Residue replacements in a minibinder against a Chishuiella S8 peptidase

The target was an S8 family serine peptidase from Chishuiella sp.

Target sequence: MKKIFILSAIIFGLFSCSTNKKTKEKQLTENKDLNYVKNSLIINYDPEIGNEELLKQIEKYGAKIDYKYENFNSVAITIPENKKLEDAEKFFKNVKGVSLISKNYIMKLD

Starting binder sequence: DDDEKELQGYLNLFLKKKGNIYLLMIELYSSGILRISAYNDKTQEYVGSKEFTYDPENIKVKDFKKPEVLRKFVAKKIKEAGKEILKNQ

Co-folded model of the target and the binder:
């Protein structure tokens, strides 16, 4: 955490003297628009199979259900801080009924 | 059989506008149809949708089962659709 913060500050400071404002602004906007929620996944499931096994495995994994989007056959979860996001992705991919797993991407419209 | 045919890729994404959060459903079908639908996150109420059309031959060769491939492919369409769907929000 602290090292990542320091690295981000250094990168920000180093590029303050940009040689191409247009390219810099485009890159910064795209980077800000492509963030995702740390330790969160969106899991989609096949509605014909349902989400019953998925919900059991979420609880068993120790993850928190942030929201159930029943109209979209998806569940947003937060995994425990002591577990890696990539490991959670691999675990939930094998759960019966799961059709897709993605990071919880956020885009800002200004 | 269907105009949309088989789902080739699917992605959920949150949009933030003026303190409100919207869930986008992004669906790419084998027919070349890209559908982007928006829902209010708190109420789950449908806000609107927008469709785009690609040449089906251009989507057959990509692995859209990987969410990052789909997101990059349609990134500009996501932003365009979001602005249009949410213009009255």
């Amino acid at each position: 955490m602290k090292k990542i913060f320091i690295l981000s500050a250094i990168i920000f400071g180093l590029f303050s003297c940009s040689t191409n404002k247009k390219t810099k602004e485009k890159q910064l906007t795209e980077n800000k628009d492509l963030n995702y929620v740390k330790n969160s996944l969106i899991i989609n499931y096949d509605p014909e199979i349902g989400n019953e096994e998925l919900l059991k495995q979420i609880e068993k994994y120790g993850a928190k259900i942030d929201y159930k989007y029943e109209n979209f056959n998806s569940v947003a979860i937060t995994i425990p801080e002591n577990k890696k996001l990539e490991d959670a992705e691999k675990f939930f991919k094998n759960v019966k009924g799961v059709s897709l797993i993605s990071k919880n991407y956020i885009m800002k419209l200004d | 059989d269907d105009d949309e045919k088989e789902l080739q890729g699917y992605l959920n994404l949150f949009l933030k506008k003026k303190g409100n959060i919207y869930l986008l459903m992004i669906e790419l079908y084998s027919s070349g149809i890209l559908r982007i639908s928006a829902y209010n996150d708190k109420t789950q109420e449908y806000v609107g949708s927008k469709e785009f059309t690609y040449d089906p031959e251009n989507i057959k060769v990509k692995d859209f089962k990987k969410p990052e491939v789909l997101r990059k492919f349609v990134a500009k369409k996501i932003k365009e659709a979001g602005k249009e769907i949410l213009k009255n929000q």

All structures and binding outcomes described here were computed rather than measured.

Trial 1 changed the binder from L to F at position 15 and M to Q at position 25, giving a poorer predicted binder. In the starting design, L15 on the first strand lay against target M107 and L109, and M25 on the second met target F72. The variant could not be placed reliably. Extra bulk or added polarity may have disturbed these hydrophobic contacts, and neither replacement was kept.

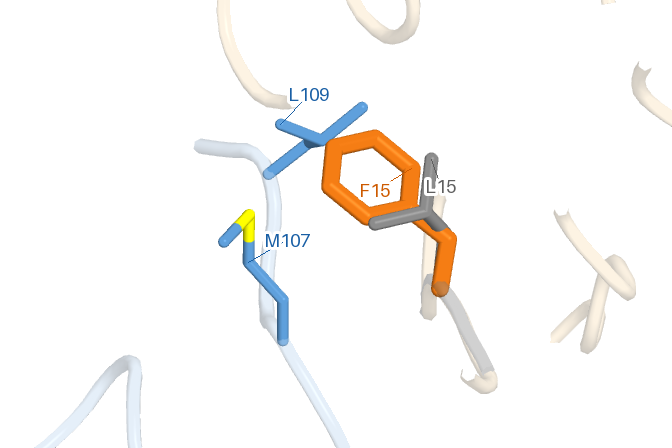
L to F at position 15, overlaid on the earlier pose, with the old side chain gray, the new one orange, and target M107 and L109 blue. Dashes in these pictures mark polar contacts in a single prediction; some don't hold up in repeat predictions, and the text doesn't count them.

Trial 2 combined D to P at position 2 with L to M at position 13, and ranked higher. Loop position 2 had no consistent target contact either way, while strand position 13 rested on target Y105 before and after. The pose shifted, and flexible methionine may have fitted the ring better, but the contacts did not show which replacement mattered. This became the parent sequence.

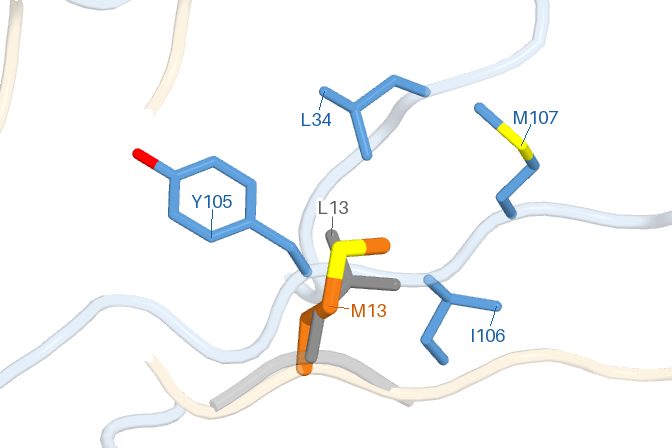
L to M at position 13, with target L34, Y105, I106 and M107.

Trial 3, L to S at position 7, was predicted to be damaging and was dropped. This loop leucine had no regular partner on the target, yet the serine variant lacked a dependable pose. The contacts did not explain why.

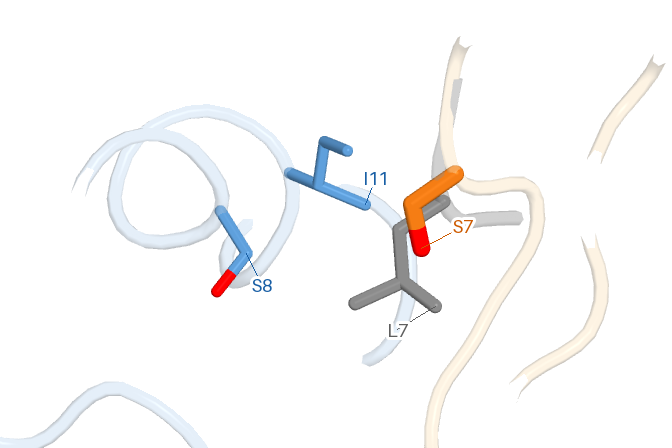
L to S at position 7, overlaid on the earlier pose, with target S8 and I11.

With M to F at position 13 and E to N at position 27 in trial 4, the modelled interaction got weaker. Binder M13 had leaned on target Y105, while E27 on the second strand had no stable contact. A rigid ring might have fitted poorly at 13, but the variant's placement was too uncertain to tell. The parent sequence stayed.

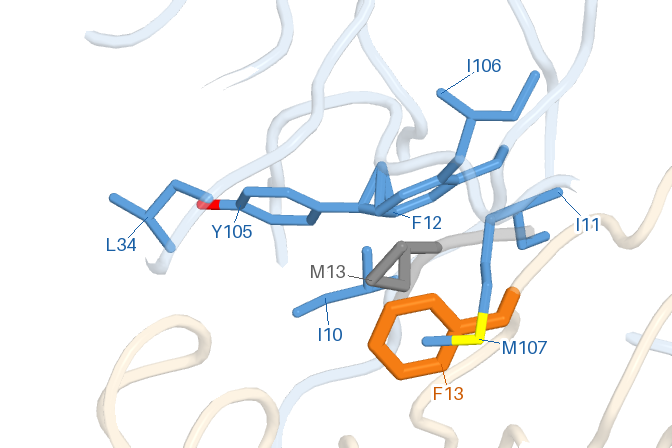
M to F at position 13, with target residues including L34, Y105 and M107.

Trial 5, A to E at position 75, brought a large predicted gain. The alanine, on the binder's second helix, had only grazed target M107, whereas glutamate packed against target L34. As the pose shifted, binder R71 also met L34, and binder N12 lost its packing with target I42. The longer side chain may have helped seat the helix, though length need not have been the whole reason. E75 joined the parent sequence.

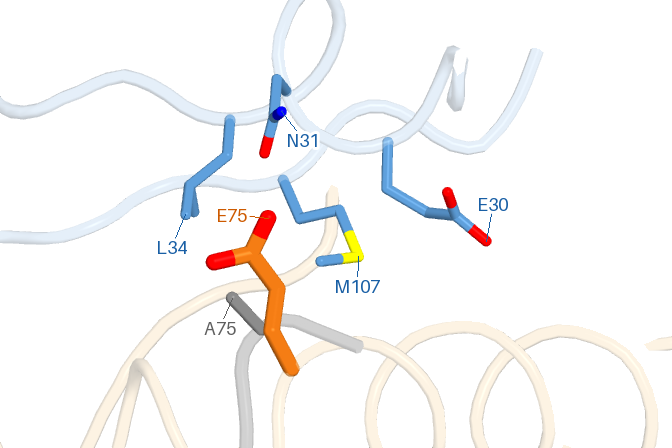
A to E at position 75, with target E30, N31, L34 and M107.

Trial 6 paired D to G at position 41 with E to L at position 75, and ranked far lower. Binder loop residue D41 had hydrogen-bonded to and packed against target Y69, which glycine hardly reached. L75 met target I11 instead of L34. The binder shifted, gaining contacts near the target's N terminus while its P67 left target L100 and S102. Either replacement could have been responsible, and both were discarded.

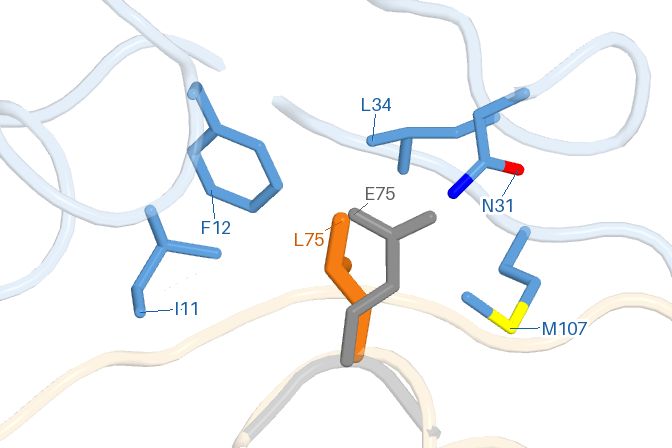
E to L at position 75, with target I11, F12, N31, L34 and M107.

In trial 7, L to A at position 15 caused a large predicted loss. The strand leucine had covered target M107, and with alanine no credible pose emerged. A methyl group was probably too small to maintain that hydrophobic contact, so L15 stayed.

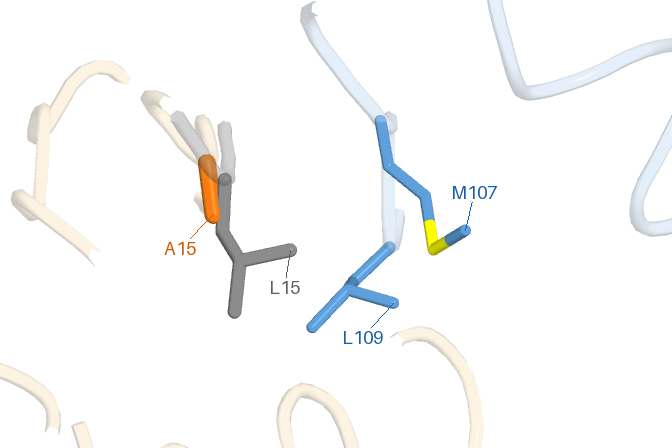
L to A at position 15, overlaid on the earlier pose, with target M107 and L109.

Trial 8, L to K at position 15 with E to L at position 75, gave a far poorer predicted binder. It adopted a different pose, in which K15 merely brushed target L109 and D110 instead of packing against M107. L75 still contacted target L34. A charge at a hydrophobic site was a plausible cause, consistent with the other losses at position 15, but it was not tested alone. Neither replacement was retained.

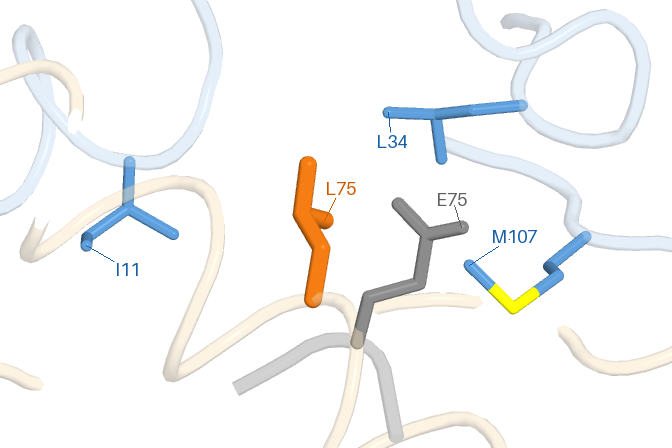
E to L at position 75, with target I11, L34 and M107.

Trial 9 introduced K to Y at position 18 and Y to I at position 54, and the modelled interaction got much weaker. Loop position 18 skimmed target D110 in both versions, and position 54 on the fourth strand had no lasting target contact. Elsewhere, binder P67 lost target L100 and S102, and binder R71 lost target L34. The effect may have been indirect, through the binder's own fold. The parent sequence was unchanged.

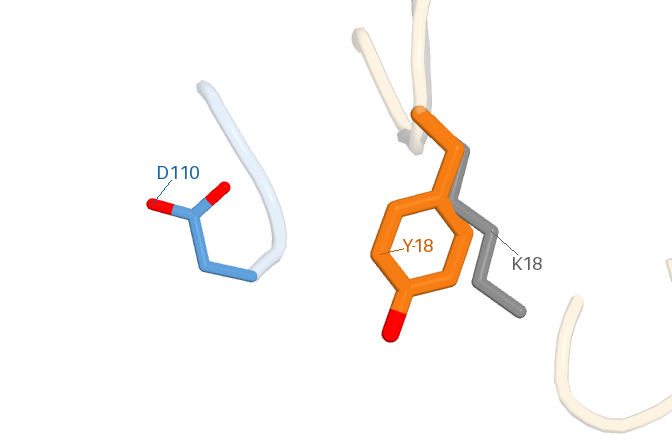
K to Y at position 18, with target D110.

Trial 10, E to Q at position 27, was predicted to be severely damaging and was not kept. In this parent sequence, E27 hydrogen-bonded to target S8. Glutamine held no consistent contact, and the shifted binder lost its P67 contact with target L100. Since the two side chains are similar in size, the charge may have mattered. Neutral asparagine had also accompanied a loss in trial 4, before that hydrogen bond appeared, so the bond may be only part of the explanation.

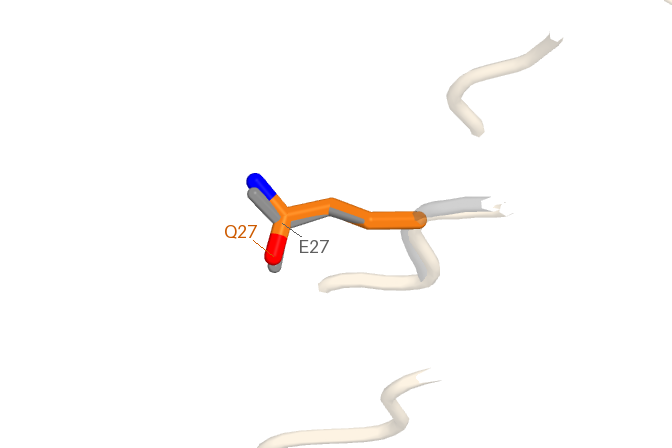
E to Q at position 27, with no target residue near enough to be drawn.

Trial 11, Q to E at position 44 with K to S at position 79, was predicted to be tolerated, ranking about level. Loop residue 44 kept its hydrogen bond to target N71 and its packing with F72. On the helix, serine gave up the salt bridge to target D33 but still touched M107, suggesting that the bridge was dispensable here. The parent sequence remained in place.

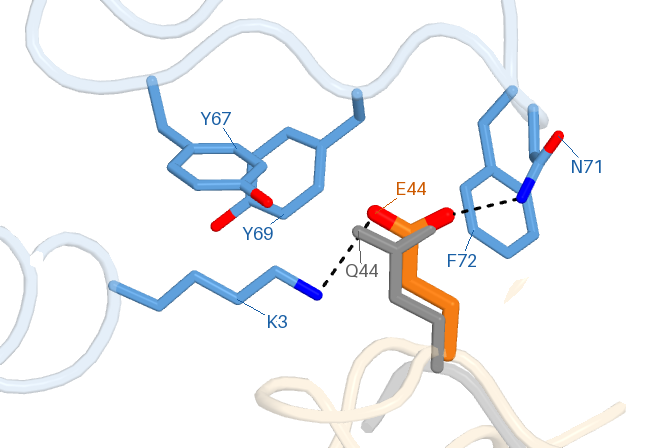
Q to E at position 44, with target residues including Y69, N71 and F72.

A predicted loss followed in trial 12 from Y to W at position 10 and R to M at position 71.

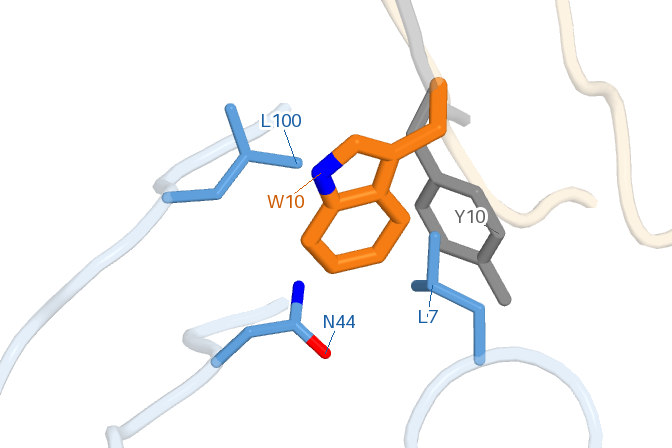
Y to W at position 10, with target L7, N44 and L100.

Trial 13 combined K to R at position 16 with S to P at position 49, and ranked far lower. Binder K16 had made backbone hydrogen bonds with target M107 and L109 and lain against K108, while S49 had no steady partner. The variant had no trustworthy pose. Arginine can make the same backbone bonds, whereas proline lacks an amide hydrogen and may have disrupted the binder's fourth strand, but the effects were not separated. Both were dropped.

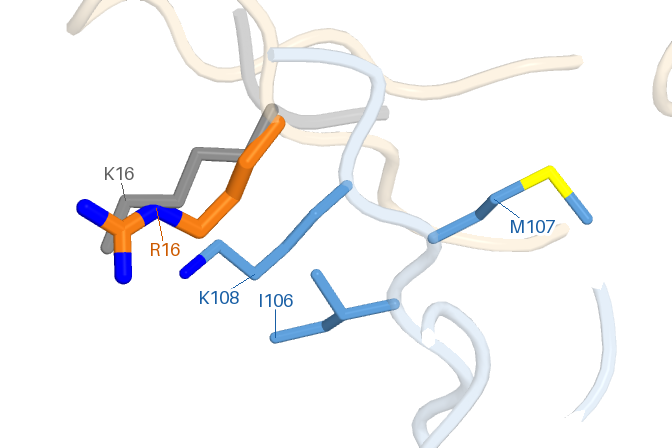
K to R at position 16, overlaid on the earlier pose, with target I106, M107 and K108.

Trial 14 made E to Y at position 4 and N to L at position 12, and the pair was predicted to be advantageous over the parent sequence, still that of trial 5. Loop position 4 had no persistent contact in either form. On the first strand, position 12 traded a hydrogen bond to target N44 for packing against I42 and F72, hydrophobic partners that plausibly suited leucine. Binder Q44 lost target N71 and F72 as the pose moved. Neither replacement was tested alone, and both were carried forward.

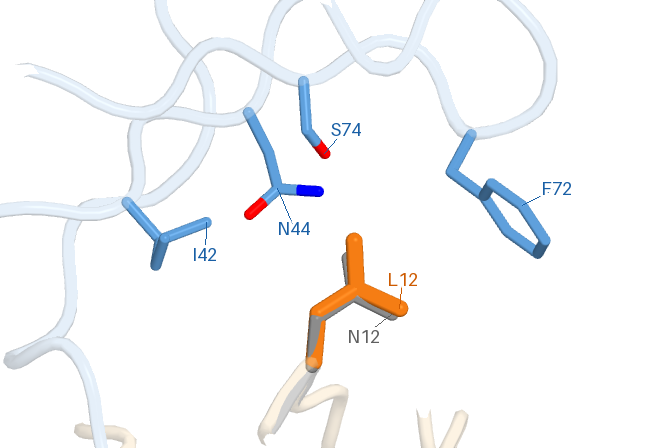
N to L at position 12, with target I42, N44, F72 and S74.

Trial 15, M to F at position 13 with Q to L at position 44, produced a poorer predicted binder. F13 reached target L34 and M107 as well as Y105, and position 44 moved from target A9 to Y69 and F72. However, binder Y10 lost target L100, and binder L11 lost target Y105. The new packing may have come at the expense of the strand's fit, and the variant was set aside.

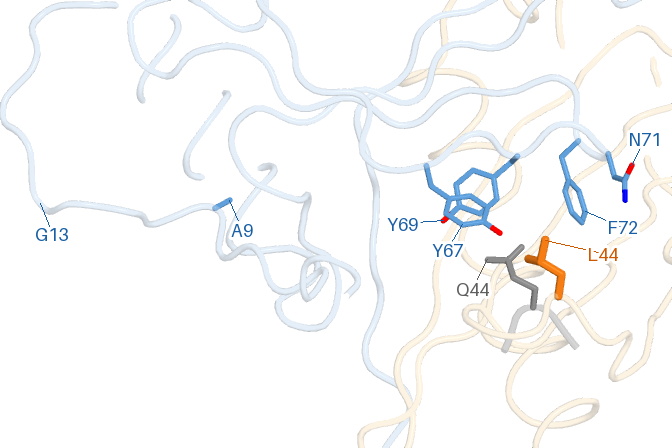
Q to L at position 44, with target residues including A9, Y69 and F72.

In trial 16, F to Y at position 14 and E to K at position 75 left the modelled interaction about the same. Y14 preserved the strand's packing and backbone bonds and added a hydrogen bond to target Y69. K75 only grazed target M107, giving up glutamate's packing with target L34 and its hydrogen bond to N31, and binder K79 lost its salt bridge to target D33. The replacements may have offset each other, or both may have mattered little. Neither was adopted.

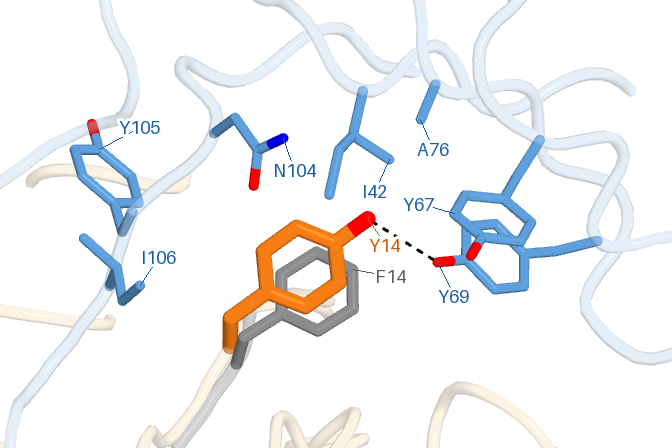
F to Y at position 14, with target residues including Y69, N104 and I106.

The best design came from trial 14 and ranked far higher than the start. It carried D to P at position 2, E to Y at position 4, N to L at position 12, L to M at position 13 and A to E at position 75.

Final binder sequence: DPDYKELQGYLLMFLKKKGNIYLLMIELYSSGILRISAYNDKTQEYVGSKEFTYDPENIKVKDFKKPEVLRKFVEKKIKEAGKEILKNQ

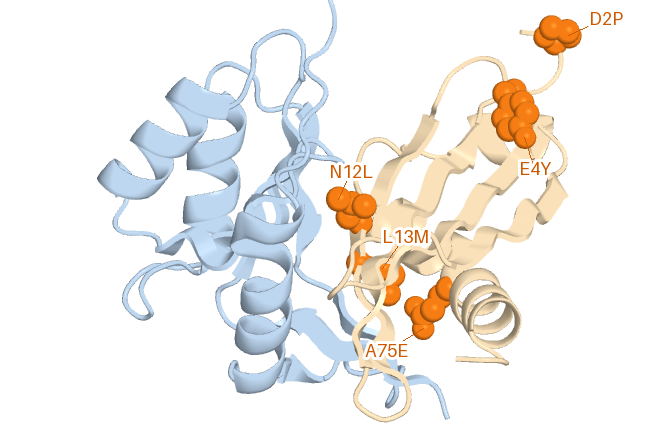
The whole final complex, with the target pale blue, the binder pale orange and side chains that differ from the start as orange spheres.

The predictions favored a largely hydrophobic binder strand, paired through the backbone of positions 14 and 16 with target Y105, M107 and L109. Along it, they favored tyrosine at 10 beside target N44 and L100, leucine at 11 and methionine at 13 on target Y105, leucine at 12 against target I42 and F72, an aromatic ring at 14, and leucine at 15 on target M107. Binder L23, M25 and Y39 covered target F72, while binder D41 hydrogen-bonded to target Y69.

On the helix, the favored arrangement placed P67 against target L100 and S102, R71 against target L34 and Y105, I78 against target M107, and glutamate rather than alanine at 75, beside target L34 and N31. Preserving such contacts was not always enough. In trial 12, M71 kept arginine's partners, while W10 kept target L100 and traded I4 and F5 for L7 and N44, so the contacts left that predicted loss unexplained.

The clearest things to avoid, each predicted to be damaging alone, were alanine at 15, glutamine at 27 and serine at 7. Phenylalanine at 13, phenylalanine or lysine at 15, glycine at 41, proline at 49 and leucine at 75 also appeared in poorer predicted binders, though only alongside a second replacement.